Designing a minibinder for a Ruegeria spike base protein

The target is a Ruegeria spike base protein of the RCAP_Rcc01079 family, or possibly one domain of it.

Target sequence: MPTIDPYSGYGQSPDGPYENAVEVQADDNNDLPVIPGALVLNSYWETPLPVRMTLQNGNAVTLRLLPGIIHRIRPKRIHVTGSTLVPEDASFTLLW

Starting binder: GLPFKEMKKYVLEVAKENPDFKGFKDVYNALKAMEKKAPPGKDLVEATEVYALFIAAAKKNGQSKDEGRAMFRKVMKKHLAAQ

The two are predicted to dock like this:
């Protein structure tokens, strides 16, 4: 029996359950492959991690992201510079 | 960024706790040199720069990248715990 999606006839709400994901690393030089509806920090560290991001309006913000939880923010770029991270210790799951 | 004074302090603390890693003096001296060259009011170093110092120091002293990374993580643990 194929899996039934009882919601297949409805459009996806921007703030509803996410159906897509991709894992990325912070990158000072490239915009994200999508502007997500939310993101999850995957981290070697258990404590909040300061992460610098550029938002769609061009403004940079540094947020203390808690690993393993969904943060409802929509950056266009996640930076290495200005963040307390190295790529070997942290990645980001973009959800949309 | 990370304050140079904090990073230098944590390097010394981790050095006392981990005598088998031979690169701490190189990391400390590099941080001190970077701090001296920093513009006034710009007393911060990037986490990737500190990481690179530990990797280079490990290599210079015949120790592995894994050993350098472990020492970096101990320094960063102290920094993150102080937040």

Every structure here, and the effect of every sequence change, comes from computation rather than measurement.

1. The first trial makes L2H, E46N and M76Q. In the starting binder, Leu2 grazes the target's Thr84, and Met76 rests on its Trp45. The binder's Glu46, in a loop, lies against the target's Thr81 and hydrogen-bonds to the Gly82 backbone. Is predicted binding worse or better? Much worse, with no reliable placement on the target. Asparagine may be too short for the hydrogen bond, and glutamine too polar for the tryptophan ring, but the effects cannot be separated.

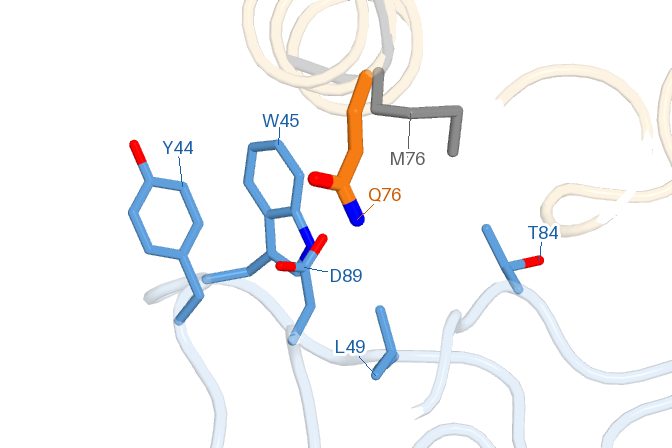
M76Q, overlaid on the starting pose near target Trp45 and Thr84, with the old side chain gray, the new one orange and target residues blue. These views use one predicted model apiece and draw its polar contacts as dashes; some don't hold up in repeat predictions, and the text doesn't count them.

2. The starting binder remains the parent, the best design so far. Its Pro3 and Tyr10 make no lasting target contact, while Thr48, in the third helix, meets the target's Val80 and Val86. If P3S, Y10Q and T48V were made, would binding suffer? Yes, it is predicted to. Val48 keeps only the Val80 contact, and the other two positions stay clear of the target. Valine resembles threonine without its hydroxyl, but the distant changes could also matter by altering the fold.

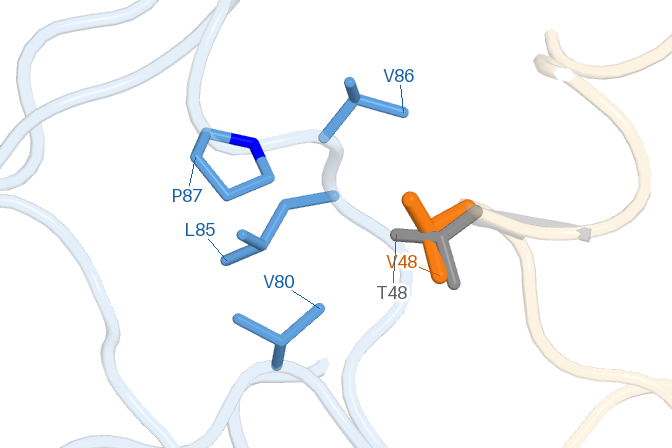
T48V beside target Val80 and Val86.

3. E46L, T48S and Y51L alter the binder's Glu46, Thr48 and Tyr51, the last of which touches the target's Val86 and hydrogen-bonds to its Glu88. Should we worry about binding? Yes, it is predicted to worsen greatly, and no dependable pose emerges. Neither leucine side chain can hydrogen-bond, and serine offers less surface than threonine, so several losses may add up.

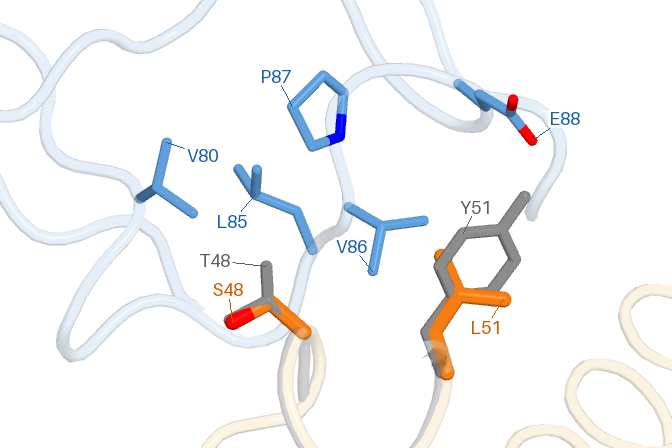
T48S and Y51L, overlaid on the parent's pose near target Val80, Val86 and Glu88.

4. The binder's Leu2 and Ala47 both lie by the target's Thr84, and Leu80, in the fourth helix, sits against the target's Trp45 and Leu49. Would L2D, A47D and L80I be a gain or a loss? A large predicted loss, with the binder's position left uncertain. Aspartate is costly to bury, and isoleucine branches closer to the backbone than leucine, so either may fit poorly.

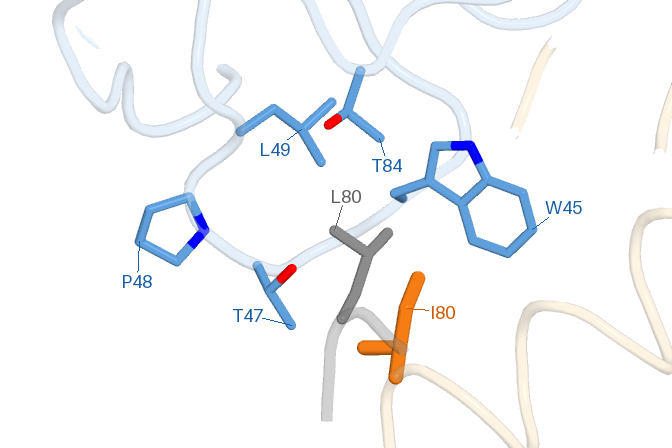
L80I beside target Trp45 and Leu49.

5. E46Q, M76L and L80T alter the binder's link to target Gly82 and both of the nonpolar side chains lying on target Trp45. Is affinity expected to increase? No, a steep decrease is expected, without a trustworthy pose. Glutamine keeps glutamate's length but lacks its charge, which might weaken the hydrogen bond, while threonine probably covers less of the ring.

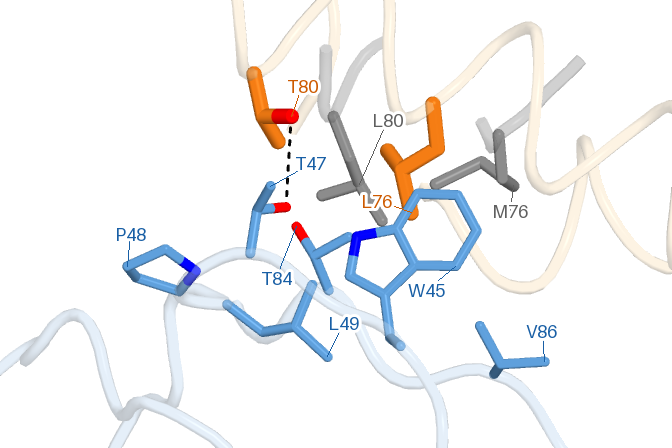
L80T and M76L near target Trp45 and Leu49.

6. Next come Y51H, F72Y and A81H. The binder's Tyr51 and Phe72 both touch target Val86, with Tyr51 also bonded to Glu88, while Ala81 has no regular partner. Would this variant bind better or worse than the parent? Better, by prediction, and it becomes the parent. Both new rings at 51 and 72 keep Val86, His81 reaches target Thr47, and the binder's Ala47 adds target Leu85. The added packing may outweigh what goes: Thr48's contact with target Val80, and the bonds from positions 51 and 65 to target Glu88.

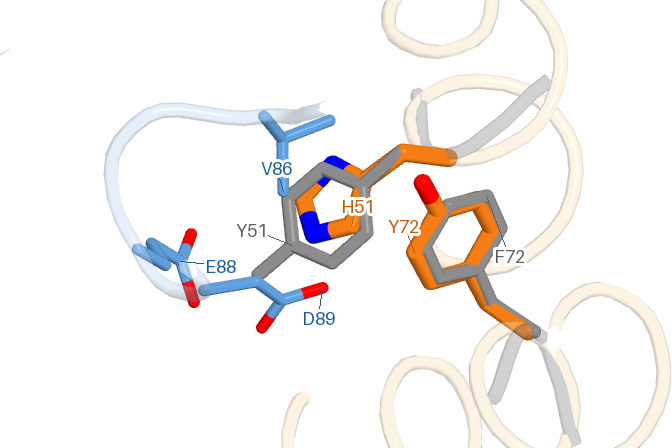
Y51H and F72Y near target Val86 and Glu88.

7. The binder's Glu46 still holds target Gly82, Lys65 only brushes target Glu88, and Leu80 touches target Trp45, Leu49 and Thr84. Is modelled binding worse or better with E46K, K65W and L80M? Far worse, with no credible placement. Lysine cannot accept a hydrogen bond from a backbone NH as glutamate can, though the other changes may contribute.

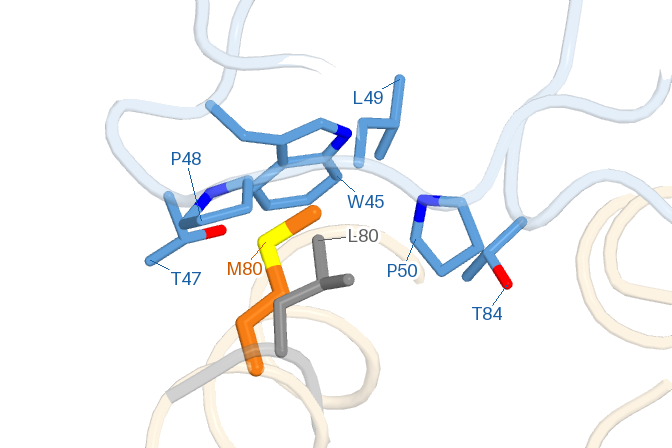
L80M, overlaid on the parent's pose near target Trp45, Leu49 and Thr84.

8. Near the binder's ends, Gly1, His79 and Gln83 only skim the target's Gly82, Thr84 and Arg64, respectively. Would binding suffer with G1S, H79Y and Q83M? No, it is predicted to improve, and all three are carried forward. Ser1 forms backbone-to-backbone hydrogen bonds with target Gly82 and Ser83, Leu2 settles onto Thr84, and Met83 lies against target Pro50, a suitably nonpolar partner. Tyr79 remains marginal. Better anchoring of both ends is a plausible reason.

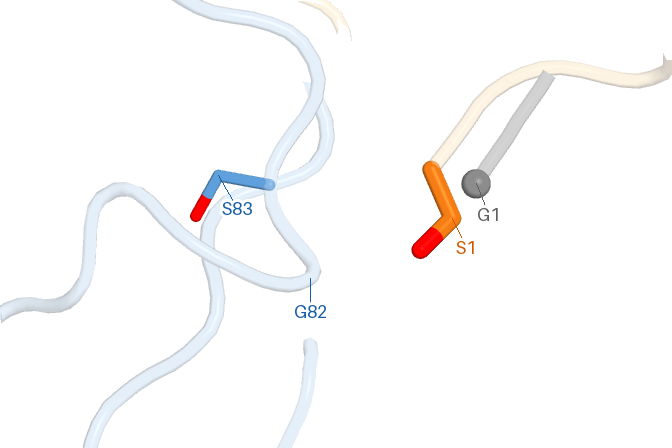
G1S beside target Gly82 and Ser83.

9. E46D, A47I and L80A shorten the binder's link to target Gly82, enlarge the alanine against target Thr84 and Leu85, and trim the leucine on target Trp45 and Leu49. Is there cause for concern? Yes, predicted binding falls sharply and the pose is unresolved. Aspartate keeps the charge but may lack the reach, isoleucine may crowd the target loop, and alanine may leave a gap.

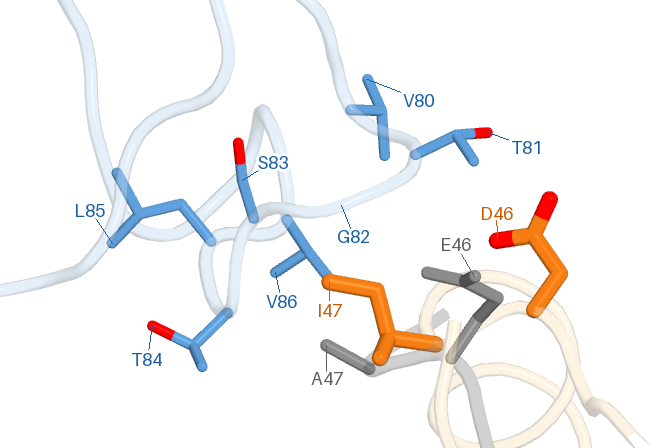
A47I and E46D along the target loop from Val80 to Val86.

10. Binder positions 46 and 47 face the target's loop from Thr81 to Leu85, and Tyr72 rests on its Val86. Would E46T, A47L and Y72E be a gain or a loss? A heavy predicted loss, again without a believable pose. Besides shortening one side chain and enlarging its neighbor, the changes put a charge beside a valine, which is probably unfavorable.

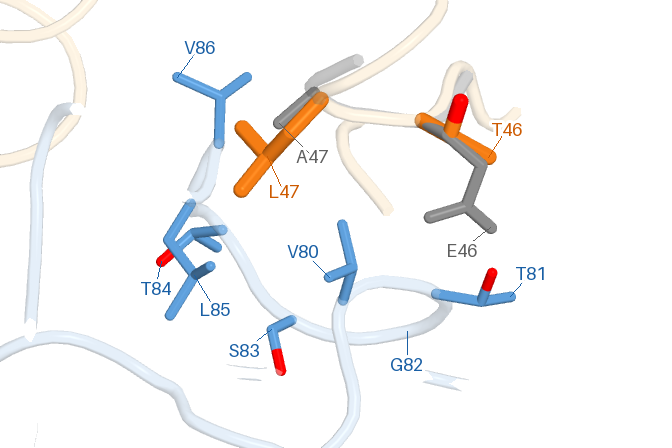
A47L and E46T, overlaid on the parent's pose near target Thr81, Gly82, Thr84 and Leu85.

11. K25D, K37A and K74E replace two lysines in the binder's second helix and one in its fourth, none in steady contact with the target. Is affinity expected to increase? Yes, and this variant becomes the parent. The new residues also stay off the target, yet the binder's Tyr72 gains target Trp45, Arg73 hydrogen-bonds to the Trp45 backbone, and Arg69 packs against target Glu88. The effect seems indirect, and the contacts do not reveal its cause.

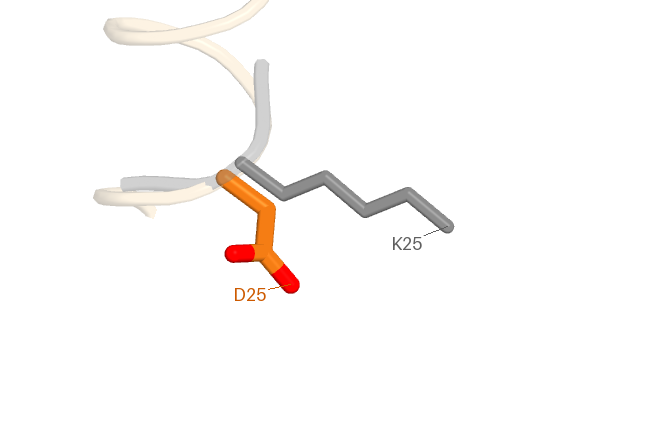
K25D, with no target residue near enough to draw.

12. The binder's Leu2 and Ala47 now both lean on target Thr84, close to where Glu46 meets Thr81. Would a variant with L2N, E46T and A47W bind better or worse than the parent? Far worse, in the prediction, with no settled placement. Tryptophan probably cannot fit where alanine does, although the loss of Glu46 confounds that reading.

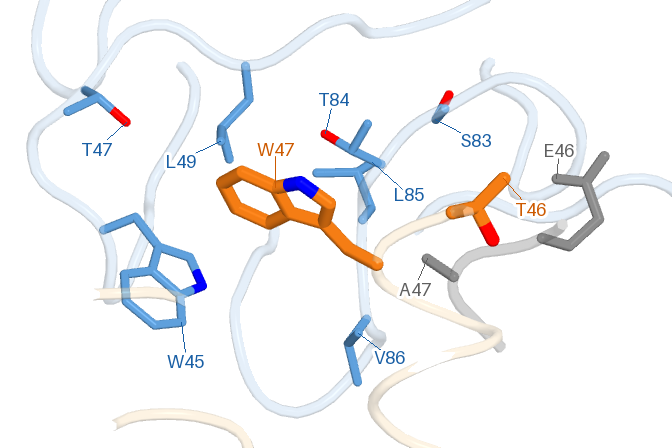
A47W and E46T near target Thr84 and Leu85.

13. E46S, Y72F and R73F remove the binder's Glu46, the hydroxyl of Tyr72, whose ring meets target Trp45 and Val86, and Arg73. That arginine lies along target Tyr44 and Trp45, bonds to the Trp45 backbone and forms a salt bridge with Asp89. Is predicted binding worse or better? Much worse, and no convincing complex forms. Phenylalanine at 72 was tolerated in the starting binder, so the lost polar bonds at 46 and 73 are likelier causes.

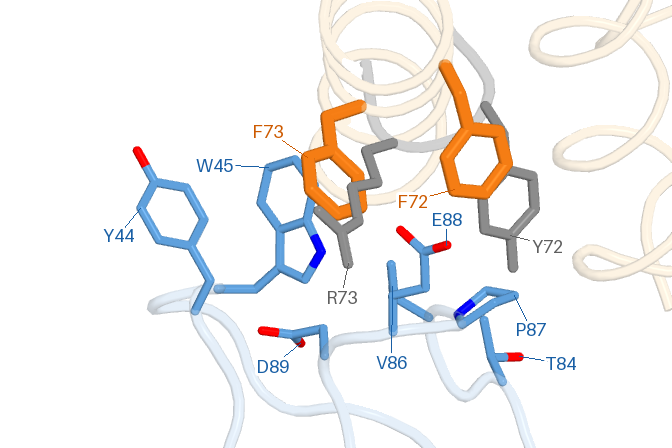
R73F and Y72F near target Tyr44, Trp45, Val86 and Asp89.

14. The binder's Ser1 pairs with the target backbone at Gly82 and Ser83, Tyr72 spans Trp45 and Val86, and His81 now only grazes target Thr47. Would binding suffer with S1V, Y72M and H81Q? No, it is predicted to hold about steady, and the parent is kept. Val1 touches Gly82 and hydrogen-bonds with Ser83 and Thr84, Met72 keeps only Val86, and Gln81 stays peripheral. The binder's Ala47 loses its contacts, Thr48 shifts to target Pro87, and Arg69 gains a salt bridge with Asp89. The gains and losses may cancel.

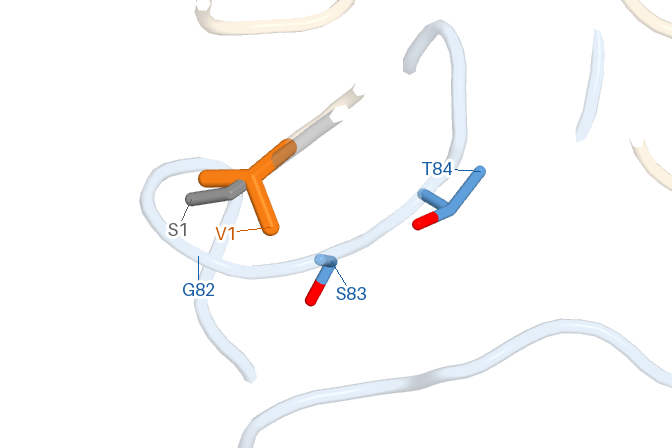
S1V beside target Gly82, Ser83 and Thr84.

15. The binder's Thr48 touches target Val86, Tyr79 has no stable partner, and Met83 rests on target Pro50. Should T48V, Y79A and M83Q worry us? Yes, binding is predicted to worsen greatly. Val48 touches both target Val80 and Val86, Ala79 makes no steady contact, and Gln83 trades Pro50 for a hydrogen bond with target Arg64. Ser1 also loses its backbone bonds, so loosened ends may be responsible. T48V has now appeared in two predicted losses, though never alone.

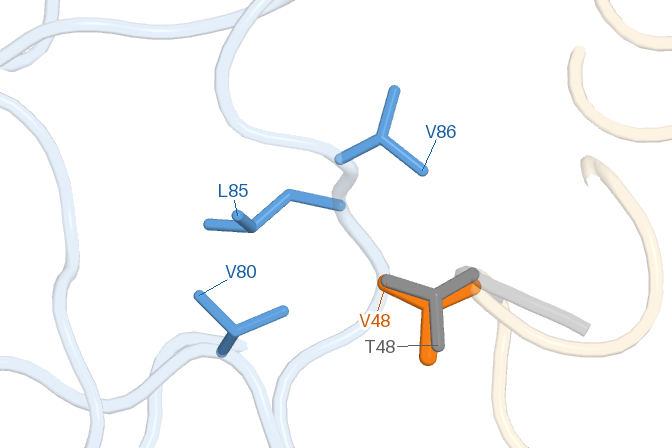
T48V near target Val80, Leu85 and Val86.

16. S1G, H51K and H81A change the binder residues at the target's Gly82 and Ser83, Val86, and Thr47, respectively. Would they be a gain or a loss? A large predicted loss. Gly1 keeps both backbone bonds, Ala81 still skims Thr47, and Lys51 keeps Val86 while adding a salt bridge with target Glu88. Only Tyr72's contact with target Trp45 disappears, so the contacts hardly explain the size of the drop. A new salt bridge is no guarantee of a better prediction.

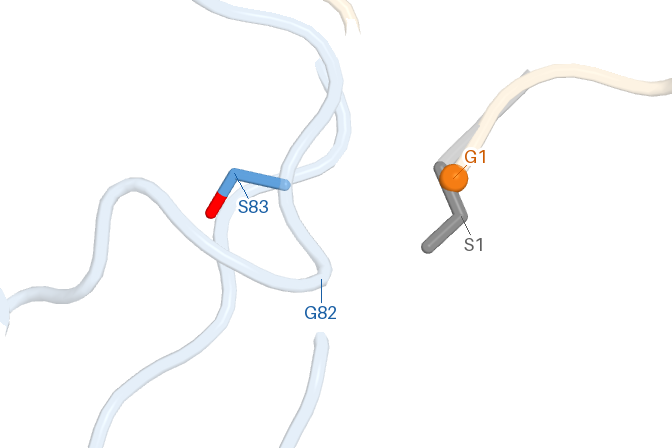
S1G beside target Gly82 and Ser83.

The best design is the one from trial 11, with a confidently modelled interface and far better predicted binding than the start. It carries Y51H, F72Y and A81H, then G1S, H79Y and Q83M, then K25D, K37A and K74E.

Final binder: SLPFKEMKKYVLEVAKENPDFKGFDDVYNALKAMEKAAPPGKDLVEATEVHALFIAAAKKNGQSKDEGRAMYREVMKKYLHAM

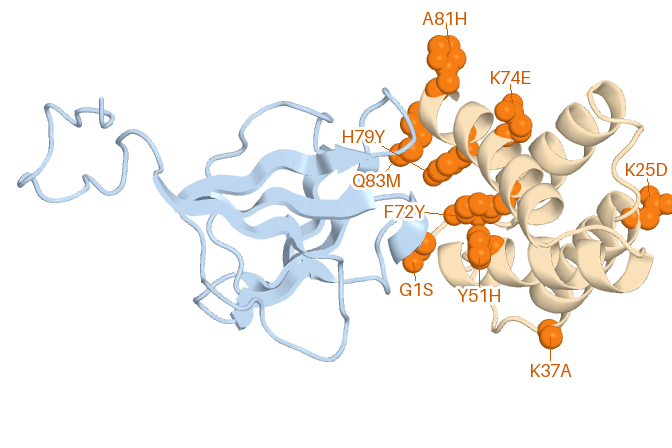
The final complex, with the target pale blue, the binder pale orange and side chains that differ from the start as orange spheres.

What does this target want? Along its loop from Thr81 to Val86, the predictions favor a binder with glutamate at 46, a small alanine at 47, threonine at 48, leucine at 2 and a first residue whose backbone pairs with the loop. Rings at binder positions 51 and 72 suit target Val86. Around the target's Trp45, Leu49 and Pro50, they favor nonpolar cover from the binder's Met76, Leu80 and Met83, while Arg69 and Arg73 meet the target's acidic Glu88 and Asp89.

They disfavor replacing the binder's Glu46 or Leu80, adding bulk or charge at 47, and removing Arg73, since every variant doing so lost its pose. Because changes always came in groups, these preferences are inferences rather than isolated effects. The predicted gains came from keeping those residues while adjusting the rings, the chain ends and positions away from the interface.